# Designing a minibinder against the competence protein ComK

The target was the competence protein ComK from Bacillaceae, possibly a single domain of it: MRSEEKPEYIIEKQTKAIMTKNTTYYRTQILEGGKKRHSSYTLEHILDQSCIAFGSSLKGRKDAVKEILHSASKLPVPIDTDSGLYMLPTSSLKSNDCVWLAYHHIKFYEGRDDKTFIGFRDGTGIYVNASYNIIDMQHKRTSQLIIYFNREKIFGGRGST

The starting design was a minibinder of 63 residues: LDNVEEIKLILKPISKGLVFIPYLMLLKNGKRRSFFEAVKPKDVLATYERFSKMLEKWAKKNQ

Folding the sequences together gives this model.
């Protein structure tokens, strides 16, 4: 179901996680600070509109990230490289249990059987349906991406400001 | 714009025939803003124009 309601949710610095939550009236659940919010828009729509709000499409960002990381799947996506807003997925975007996590909100992650607990810096946490190895890989890949964009002002090859 | 110190853009062909378009604007007051995406060659000019308009608007707001 797609709502005509506006404004759409835009990922911002306080966004900790977004995930699919299909109900009669809502498609997506959002975690911010100590609050849960909901949206009638799909997870992918929110991601793309957030990317566009920060200047470029989800697809164009993913195609660039694919080159930077030399990887084709579960690509982390920078929403705003200037403020450090990077989102990383726990599984395929098409999966009903995919969660997108904000890198800067993650304090730690611990494996529990085939799932992983994500501890956020505000003392809250969630379980995600992905193994520790997958989360650790995604976290490290996002760190690599952050380094890439901060080596210098995006251009020039290397150095620092 | 008087408050712009530097603009960086170096187009890079990448795999599958895409072009990586990084676009960075640095202001004299130390603020910076950047955009990026990979696009088909036919979309490079439109993407550049869009990034340019957004960066100019942002620079005016941050004088």
């Amino acid at each position: 179901m797609r709502s005509e309601e506006k404004p759409e949710y835009i990922i911002e610095k306080q966004t900790k996680a977004i995930m699919t939550k299909n109900t009669t009236y809502y498609r997506t659940q959002i975690l911010e600070g100590g609050k849960k919010r909901h949206s009638s828009y799909t997870l992918e729509h929110i991601l793309d509109q957030s990317c566009i709000a920060f200047g470029s499409s989800l697809k164009g960002r993913k195609d660039a990230v694919k080159e930077i990381l030399h990887s084709a799947s579960k690509l982390p996506v920078p929403i705003d490289t200037d403020s450090g807003l990077y989102m990383l997925p726990t599984s395929s975007l098409k999966s009903n249990d995919c969660v997108w996590l904000a890198y800067h909100h993650i304090k730690f992650y611990e494996g529990r059987d085939d799932k992983t607990f994500i501890g956020f810096r505000d003392g809250t946490g969630i379980y995600v349906n992905a193994s520790y190895n997958i989360i650790d890989m995604q976290h490290k890949r996002t760190s690599q991406l952050i380094i890439y964009f901060n080596r210098e002002k995006i251009f020039g090859g290397r150095g620092s400001t | 714009l008087d408050n712009v110190e530097e603009i960086k853009l170096i187009l890079k062909p990448i795999s599958k025939g895409l072009v990586f378009i990084p676009y960075l604007m640095l202001l004299k007051n130390g603020k910076r803003r950047s955009f990026f995406e990979a696009v088909k060659p036919k979309d490079v000019l439109a993407t550049y124009e869009r990034f340019s308009k957004m960066l100019e608007k942002w620079a005016k707001k941050n004088q």

The site combined helical target residues, including F54, G60, D63, A64, K66, E67 and F149, with a strand bearing P78 and D80 and loops bearing G55, S56, T81 and D82. The binder faced it with three strands and a helix. On its third strand, F35 lay against target F54 and G55, F36 nestled among target R61, A64, P78 and F149, and A38 formed a backbone hydrogen bond with target G60.

All structures and effects on binding described here were computed rather than measured, and they may be mistaken. Each variant was built from, and compared with, the best design up to that point, called the current lead.

## E37->T in the starting design

Under E37->T, predicted affinity for the target fell sharply. The glutamate, on the binder's third strand, had rested against target S56 and G60. Threonine is shorter, uncharged and branched near the backbone, so it may have covered that surface poorly. The variant had no reliable bound structure, however, and the cause remained uncertain. The starting design stayed in the lead.

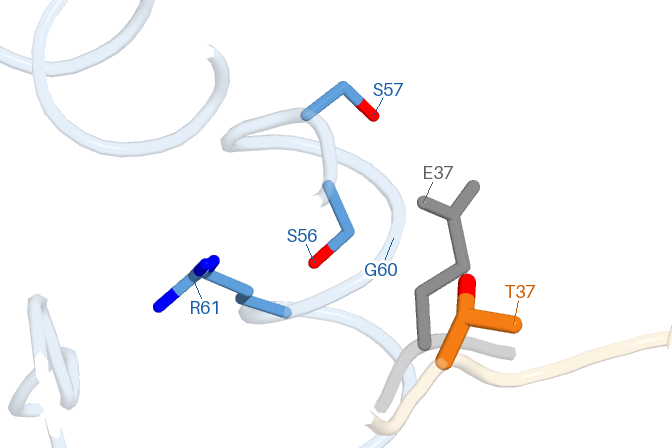
Binder replacement E37->T near target S56, S57, G60 and R61, with the old side chain in gray, the new one in orange and target residues in blue. Here and below, any dashes link polar atoms that lie close in one sampled model; a bond that most other predictions lack is treated as absent in the text.

## K8->F

Following K8->F, the modelled complex was less stable. K8, on the binder's first strand, had formed a salt bridge with target E152, which phenylalanine cannot do. Losing that charge pair was a plausible cost in this design, although the variant could not be placed on the target with confidence. It was discarded.

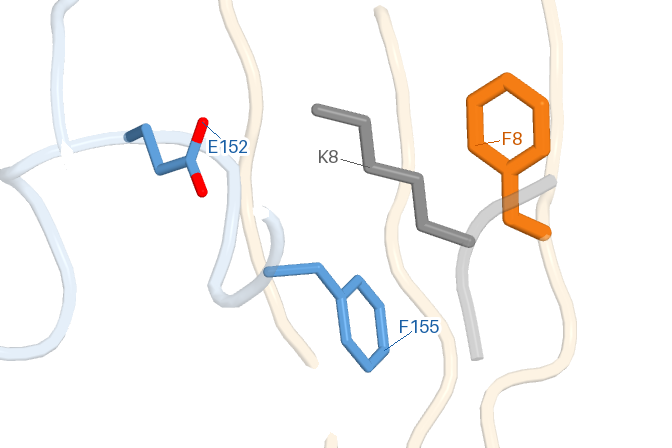
K8->F near target E152 and F155, with the variant laid onto the earlier design's pose.

## K16->D

With K16->D in place, the target was predicted to be engaged better than by the current lead. The lysine, in a binder loop, had sat close to target K66, bringing two positive charges together. Aspartate turned this likely repulsion into a salt bridge.

Contacts also appeared elsewhere: binder F20 reached target I68, binder R32 met target K153, and binder E37 formed a hydrogen bond with target S57. The charge reversal may thus have helped the wider interface settle. This variant became the current lead.

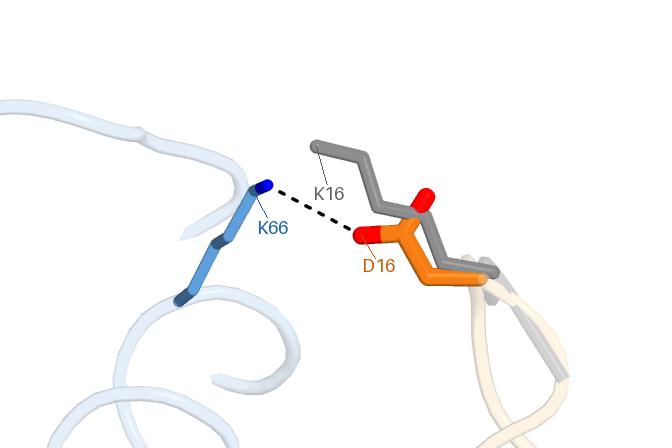
K16->D beside target K66.

## L18->K

For the L18->K variant, binding was expected to be much weaker than the current lead's. L18, on the binder's second strand, had leaned against target D63. A lysine might seem a natural partner for that aspartate, but it found no lasting contact with the target. The binder shifted, and its D16 lost the salt bridge to target K66. Opposite charges help only when the geometry lets them meet. Leucine was retained.

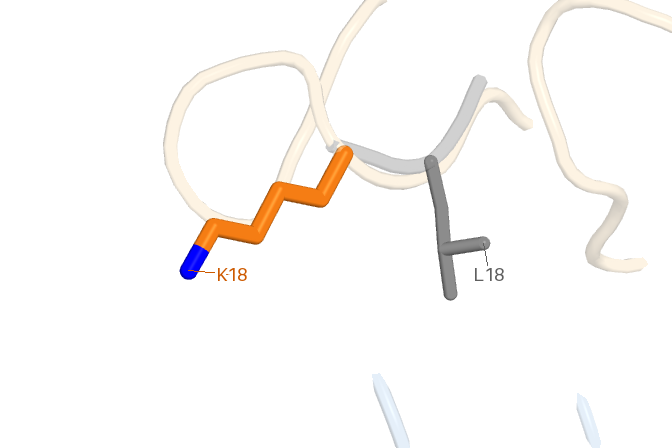
L18->K, with the old binder laid onto the new pose and no target residue near enough to be drawn.

## F20->W

The predicted grip of the F20->W variant loosened greatly. In the current lead, this second-strand phenylalanine touched target A64, I68 and Y148, a largely hydrophobic patch. Tryptophan is also aromatic, but it is bulkier and carries a polar NH. It may not have fitted the space, though no dependable pose emerged to confirm this. F20 stayed.

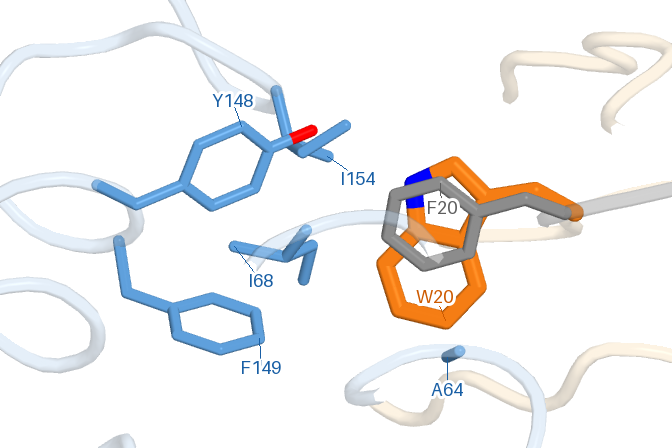
F20->W near target A64, I68, Y148 and F149.

## K8->W

Under K8->W, computed affinity held about steady. In the current lead, binder K8 no longer paired with target E152 and only grazed target G156 and G157. Tryptophan settled against target F155 and G156, while binder R32 lost its contact with target K153. The gain and loss may have cancelled.

Position 8 could therefore accept an aromatic ring once the lysine's salt bridge was absent, although the phenylalanine and tryptophan variants differed in background as well as side chain. The replacement was not adopted.

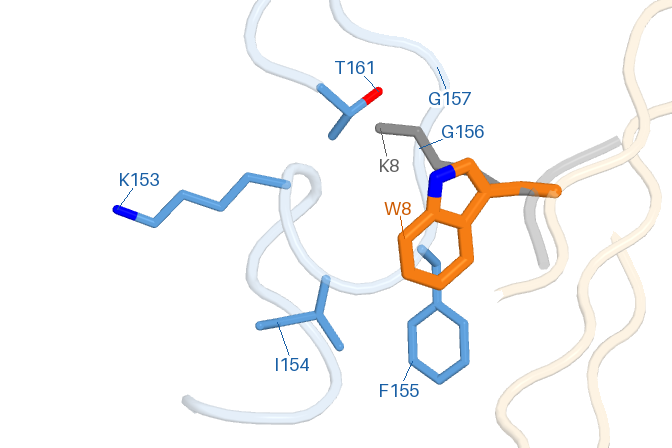
K8->W near target K153, F155, G156 and G157.

## S34->F

Following S34->F, the complex was predicted to be far less stable. This third-strand serine had hydrogen-bonded to target T81 and D82, with a further bond to D82 involving the backbone. Phenylalanine removes the hydroxyl and puts a large ring at a close polar junction. Lost bonds and crowding were both reasonable explanations, but the variant's placement was too uncertain to separate them. Serine was kept.

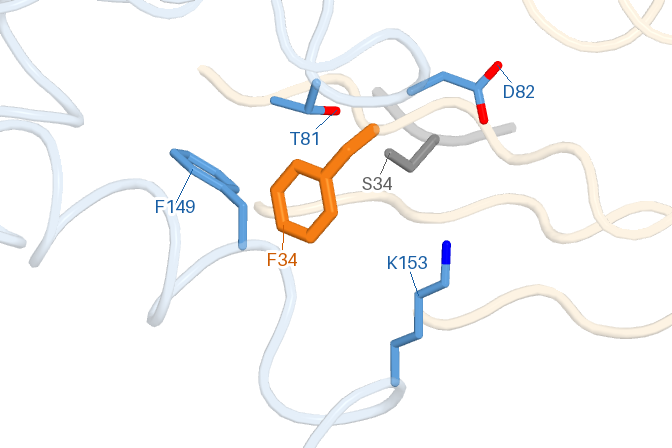
S34->F near target T81, D82, F149 and K153.

## E37->G

With E37->G in place, modelled engagement of the target was far poorer than with the current lead. Binder E37 had by now added a hydrogen bond with target S57 to its contacts with S56 and G60. Glycine has no side chain to supply these, and its flexibility tends to destabilize a strand. Either effect could have contributed, and no trustworthy complex was obtained. The lead was unchanged.

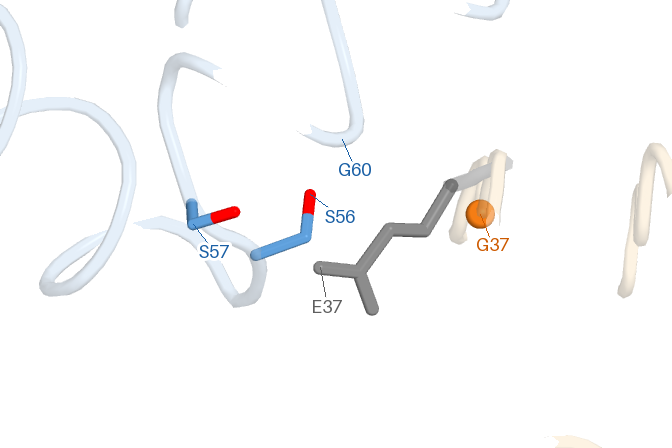
E37->G near target S56, S57 and G60, with the variant laid onto the earlier design's pose.

## R32->M

For the R32->M variant, binding was expected to be much weaker than the current lead's. The arginine, on the binder's third strand, had lain against target K153. Methionine kept that contact and added target E152, while binder R33 gained a contact with target D82. Farther away, binder S15 lost its hydrogen bond to target E67.

These changes did not readily explain so large a decline. Arginine's positive charge may have mattered near the target's acidic residues. The variant was set aside.

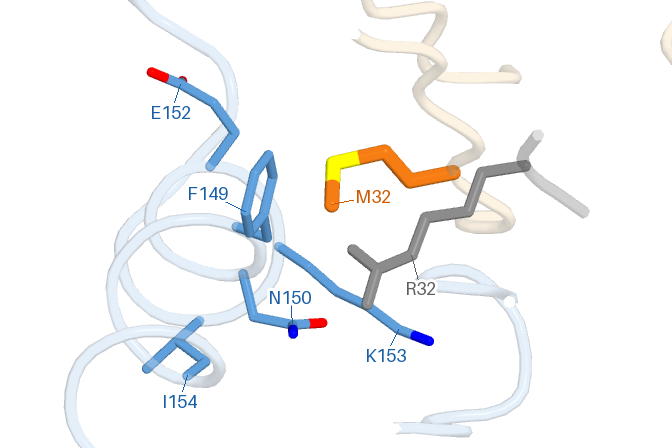
R32->M near target N150, E152 and K153.

## E37->T on the K16->D background

The modelled grip of this E37->T variant loosened. Where glutamate had contacted target S56 and G60 and hydrogen-bonded to S57, threonine only brushed target S56, G60, R61 and A64. Three other interactions disappeared: binder S15 with target E67, binder D16 with target K66, and binder F20 with target I68. The local replacement thus seemed to disturb the seating of a neighbouring part of the binder. E37 remained in the current lead.

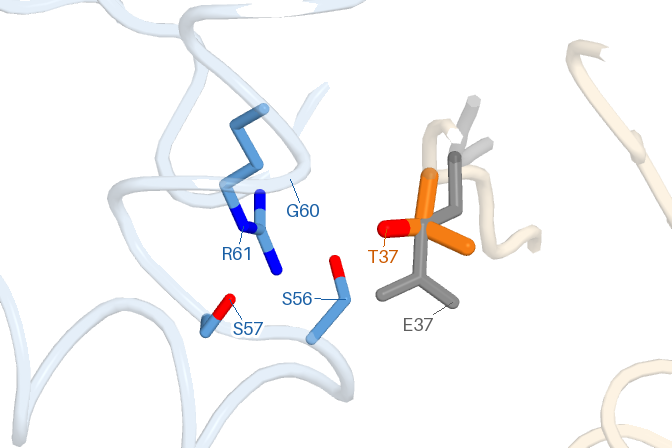
E37->T on the K16->D background, near target S56, S57, G60 and R61.

## I14->H

Under I14->H, predicted affinity dropped steeply. I14, on the binder's first strand, had rested against target E67. A glutamate has a nonpolar stem as well as a charged tip, so it can offer a surface to a hydrophobic neighbour. Histidine's flat, polar ring may have matched that surface badly, but there was no credible pose to inspect. The replacement was rejected.

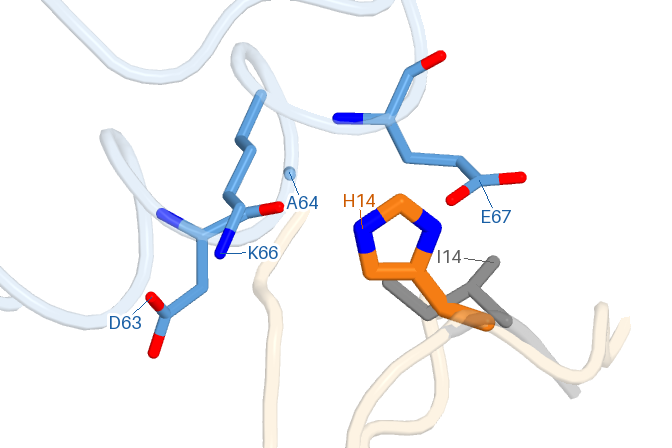
I14->H near target D63, A64, K66 and E67, with the variant laid onto the earlier design's pose.

## I14->T

Following I14->T, the computed complex was much less stable, and again the binder could not be positioned reliably. Threonine preserves isoleucine's branching and suits a strand, but it is smaller and more polar. Together with the histidine result, this suggested that binder position 14 needed hydrophobic bulk beside target E67. Isoleucine was retained.

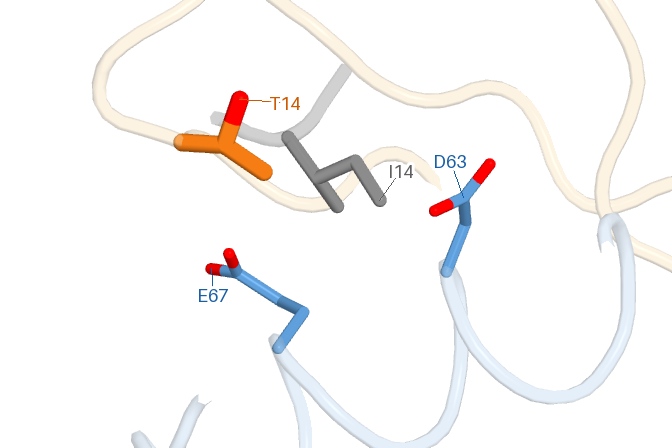
I14->T near target D63 and E67, with the variant laid onto the earlier design's pose.

## P22->R

With P22->R in place, the target was predicted to be engaged far better than by the current lead. The proline, on the binder's second strand, had made no persistent target contact. Arginine reached target F149, lying against it and hydrogen-bonding to its backbone. Its long stem and polar tip suited this double role, and removing proline may also have relaxed the strand.

Binder F20 lost its contacts with target I68 and Y148, and binder R32 lost target K153, but the gains apparently outweighed these losses. The variant, carrying K16->D and P22->R, became the current lead.

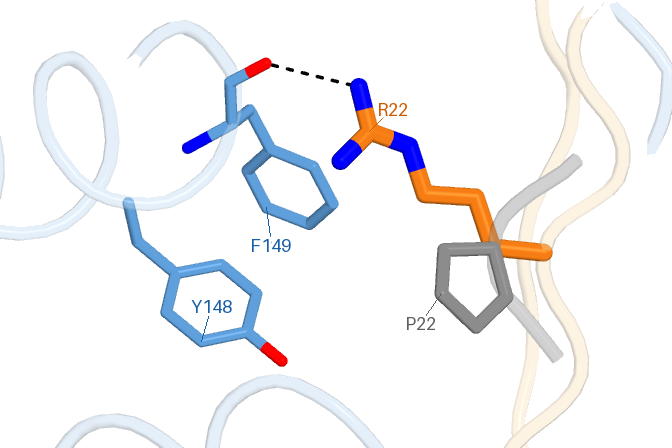
P22->R near target Y148 and F149.

## E37->T on the K16->D and P22->R background

For this E37->T variant, binding was expected to be stronger than the current lead's. Glutamate had contacted target S56 and G60, and threonine again made only glancing contact with target S56, G60, R61 and A64. The contacts did not account for the improvement.

The background had changed, however. With R22 anchored at target F149, the binder may have depended less on the glutamate and been able to benefit from threonine's preference for strands. A replacement that had twice been unfavorable was now carried into the current lead.

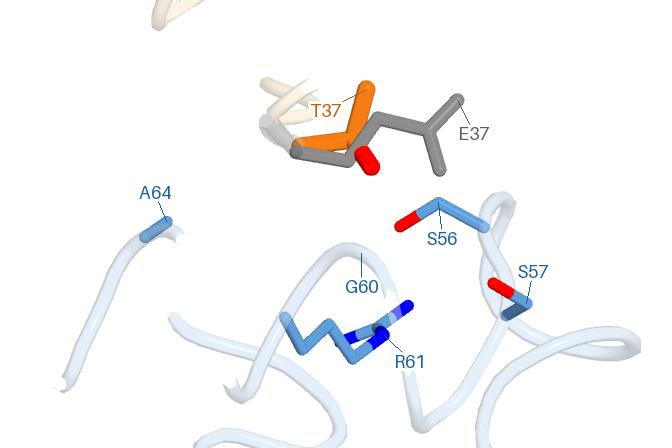
E37->T on the K16->D and P22->R background, near target S56, S57, G60, R61 and A64.

## R50->L

The predicted grip of the R50->L variant neither tightened nor loosened appreciably. R50, on the binder's helix, had hydrogen-bonded to the backbone of target G55. Leucine could not make that bond and found no regular contact of its own. The bond therefore appeared to contribute little, perhaps because water could satisfy the same groups. The current lead kept R50.

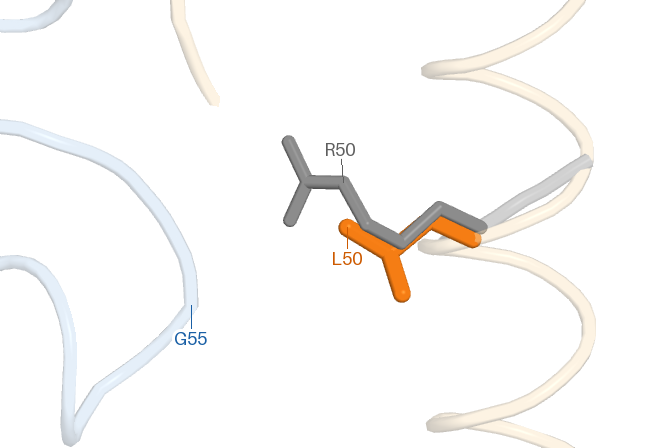
R50->L near target G55.

## L18->N

Under L18->N, modelled affinity stayed about level. Asparagine only skimmed target D63, against which leucine had rested. Binder D16 lost its salt bridge with target K66 and came near the like charge of target D63. These changes looked unfavorable and did not explain the even result.

Position 18 thus tolerated a compact, neutral side chain here, whereas the long, charged lysine had fared badly in an earlier background. L18 was kept.

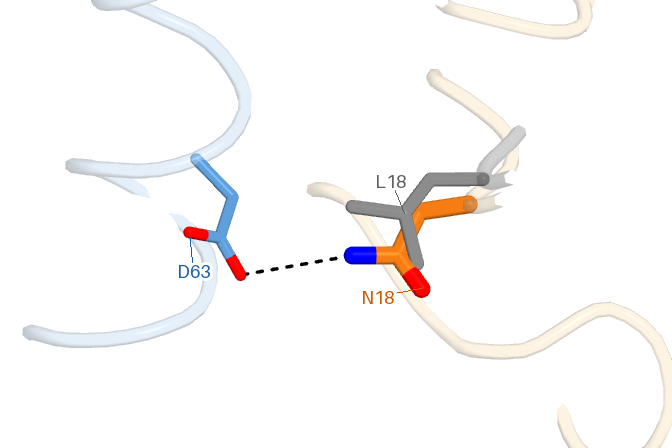
L18->N beside target D63.

## R33->K

Following R33->K, the complex was predicted to be about equally stable. The third-strand arginine had formed salt bridges with target D80 and D82, whereas lysine made only faint contact with them. Because the positive charge was conserved, a looser attraction to this acidic pair may have sufficed. The current lead retained R33.

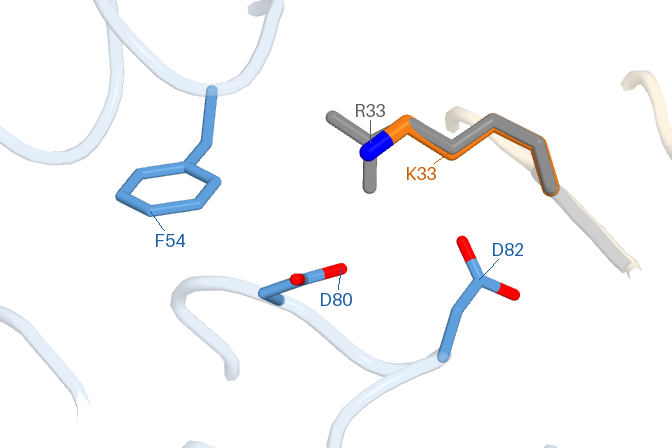
R33->K near target F54, D80 and D82.

## The resulting design

The best design overall carried K16->D, P22->R and E37->T: LDNVEEIKLILKPISDGLVFIRYLMLLKNGKRRSFFTAVKPKDVLATYERFSKMLEKWAKKNQ

It was predicted to bind far better than the starting design, and its interface was modelled with confidence. In that model, binder R32 also formed a salt bridge with target D82 and a hydrogen bond with target N150.

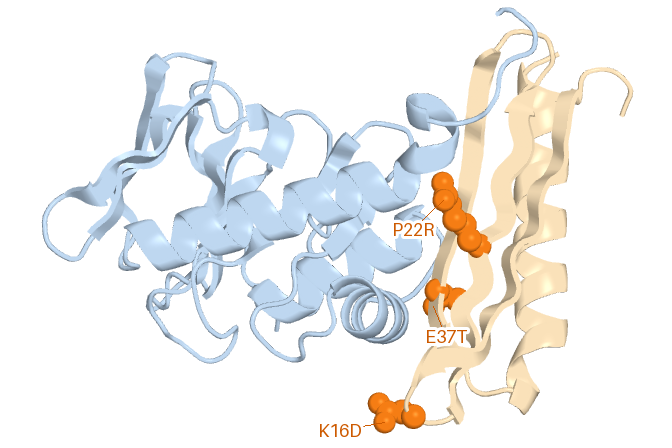
The whole final complex, with the target in pale blue, the binder in pale orange and side chains that differ from the start as orange spheres.

## What ComK wants from a binder

The predictions favored an aspartate at binder position 16, opposite target K66, and above all an arginine at position 22, reaching target F149. They also favored hydrophobic isoleucine at 14 against target E67, phenylalanine at 20 against target A64, and a small hydroxyl side chain at 34 for target T81 and D82. Arginine at 32 and a positive residue at 33 suited the target's acidic D80 and D82. Binder F35, F36 and A38 lay at the heart of the modelled interface, with F51 and M54 supporting them from the helix, but none of these was varied.

The same predictions argued against polar replacements at binder position 14, lysine at 16 or 18, tryptophan at 20, methionine at 32, a large ring at 34 and glycine at 37. Position 50 tolerated leucine, and position 8 tolerated tryptophan where the lysine had no salt bridge to lose. Threonine at 37 was favored only once R22 was present, so its predicted value depended on the rest of the interface.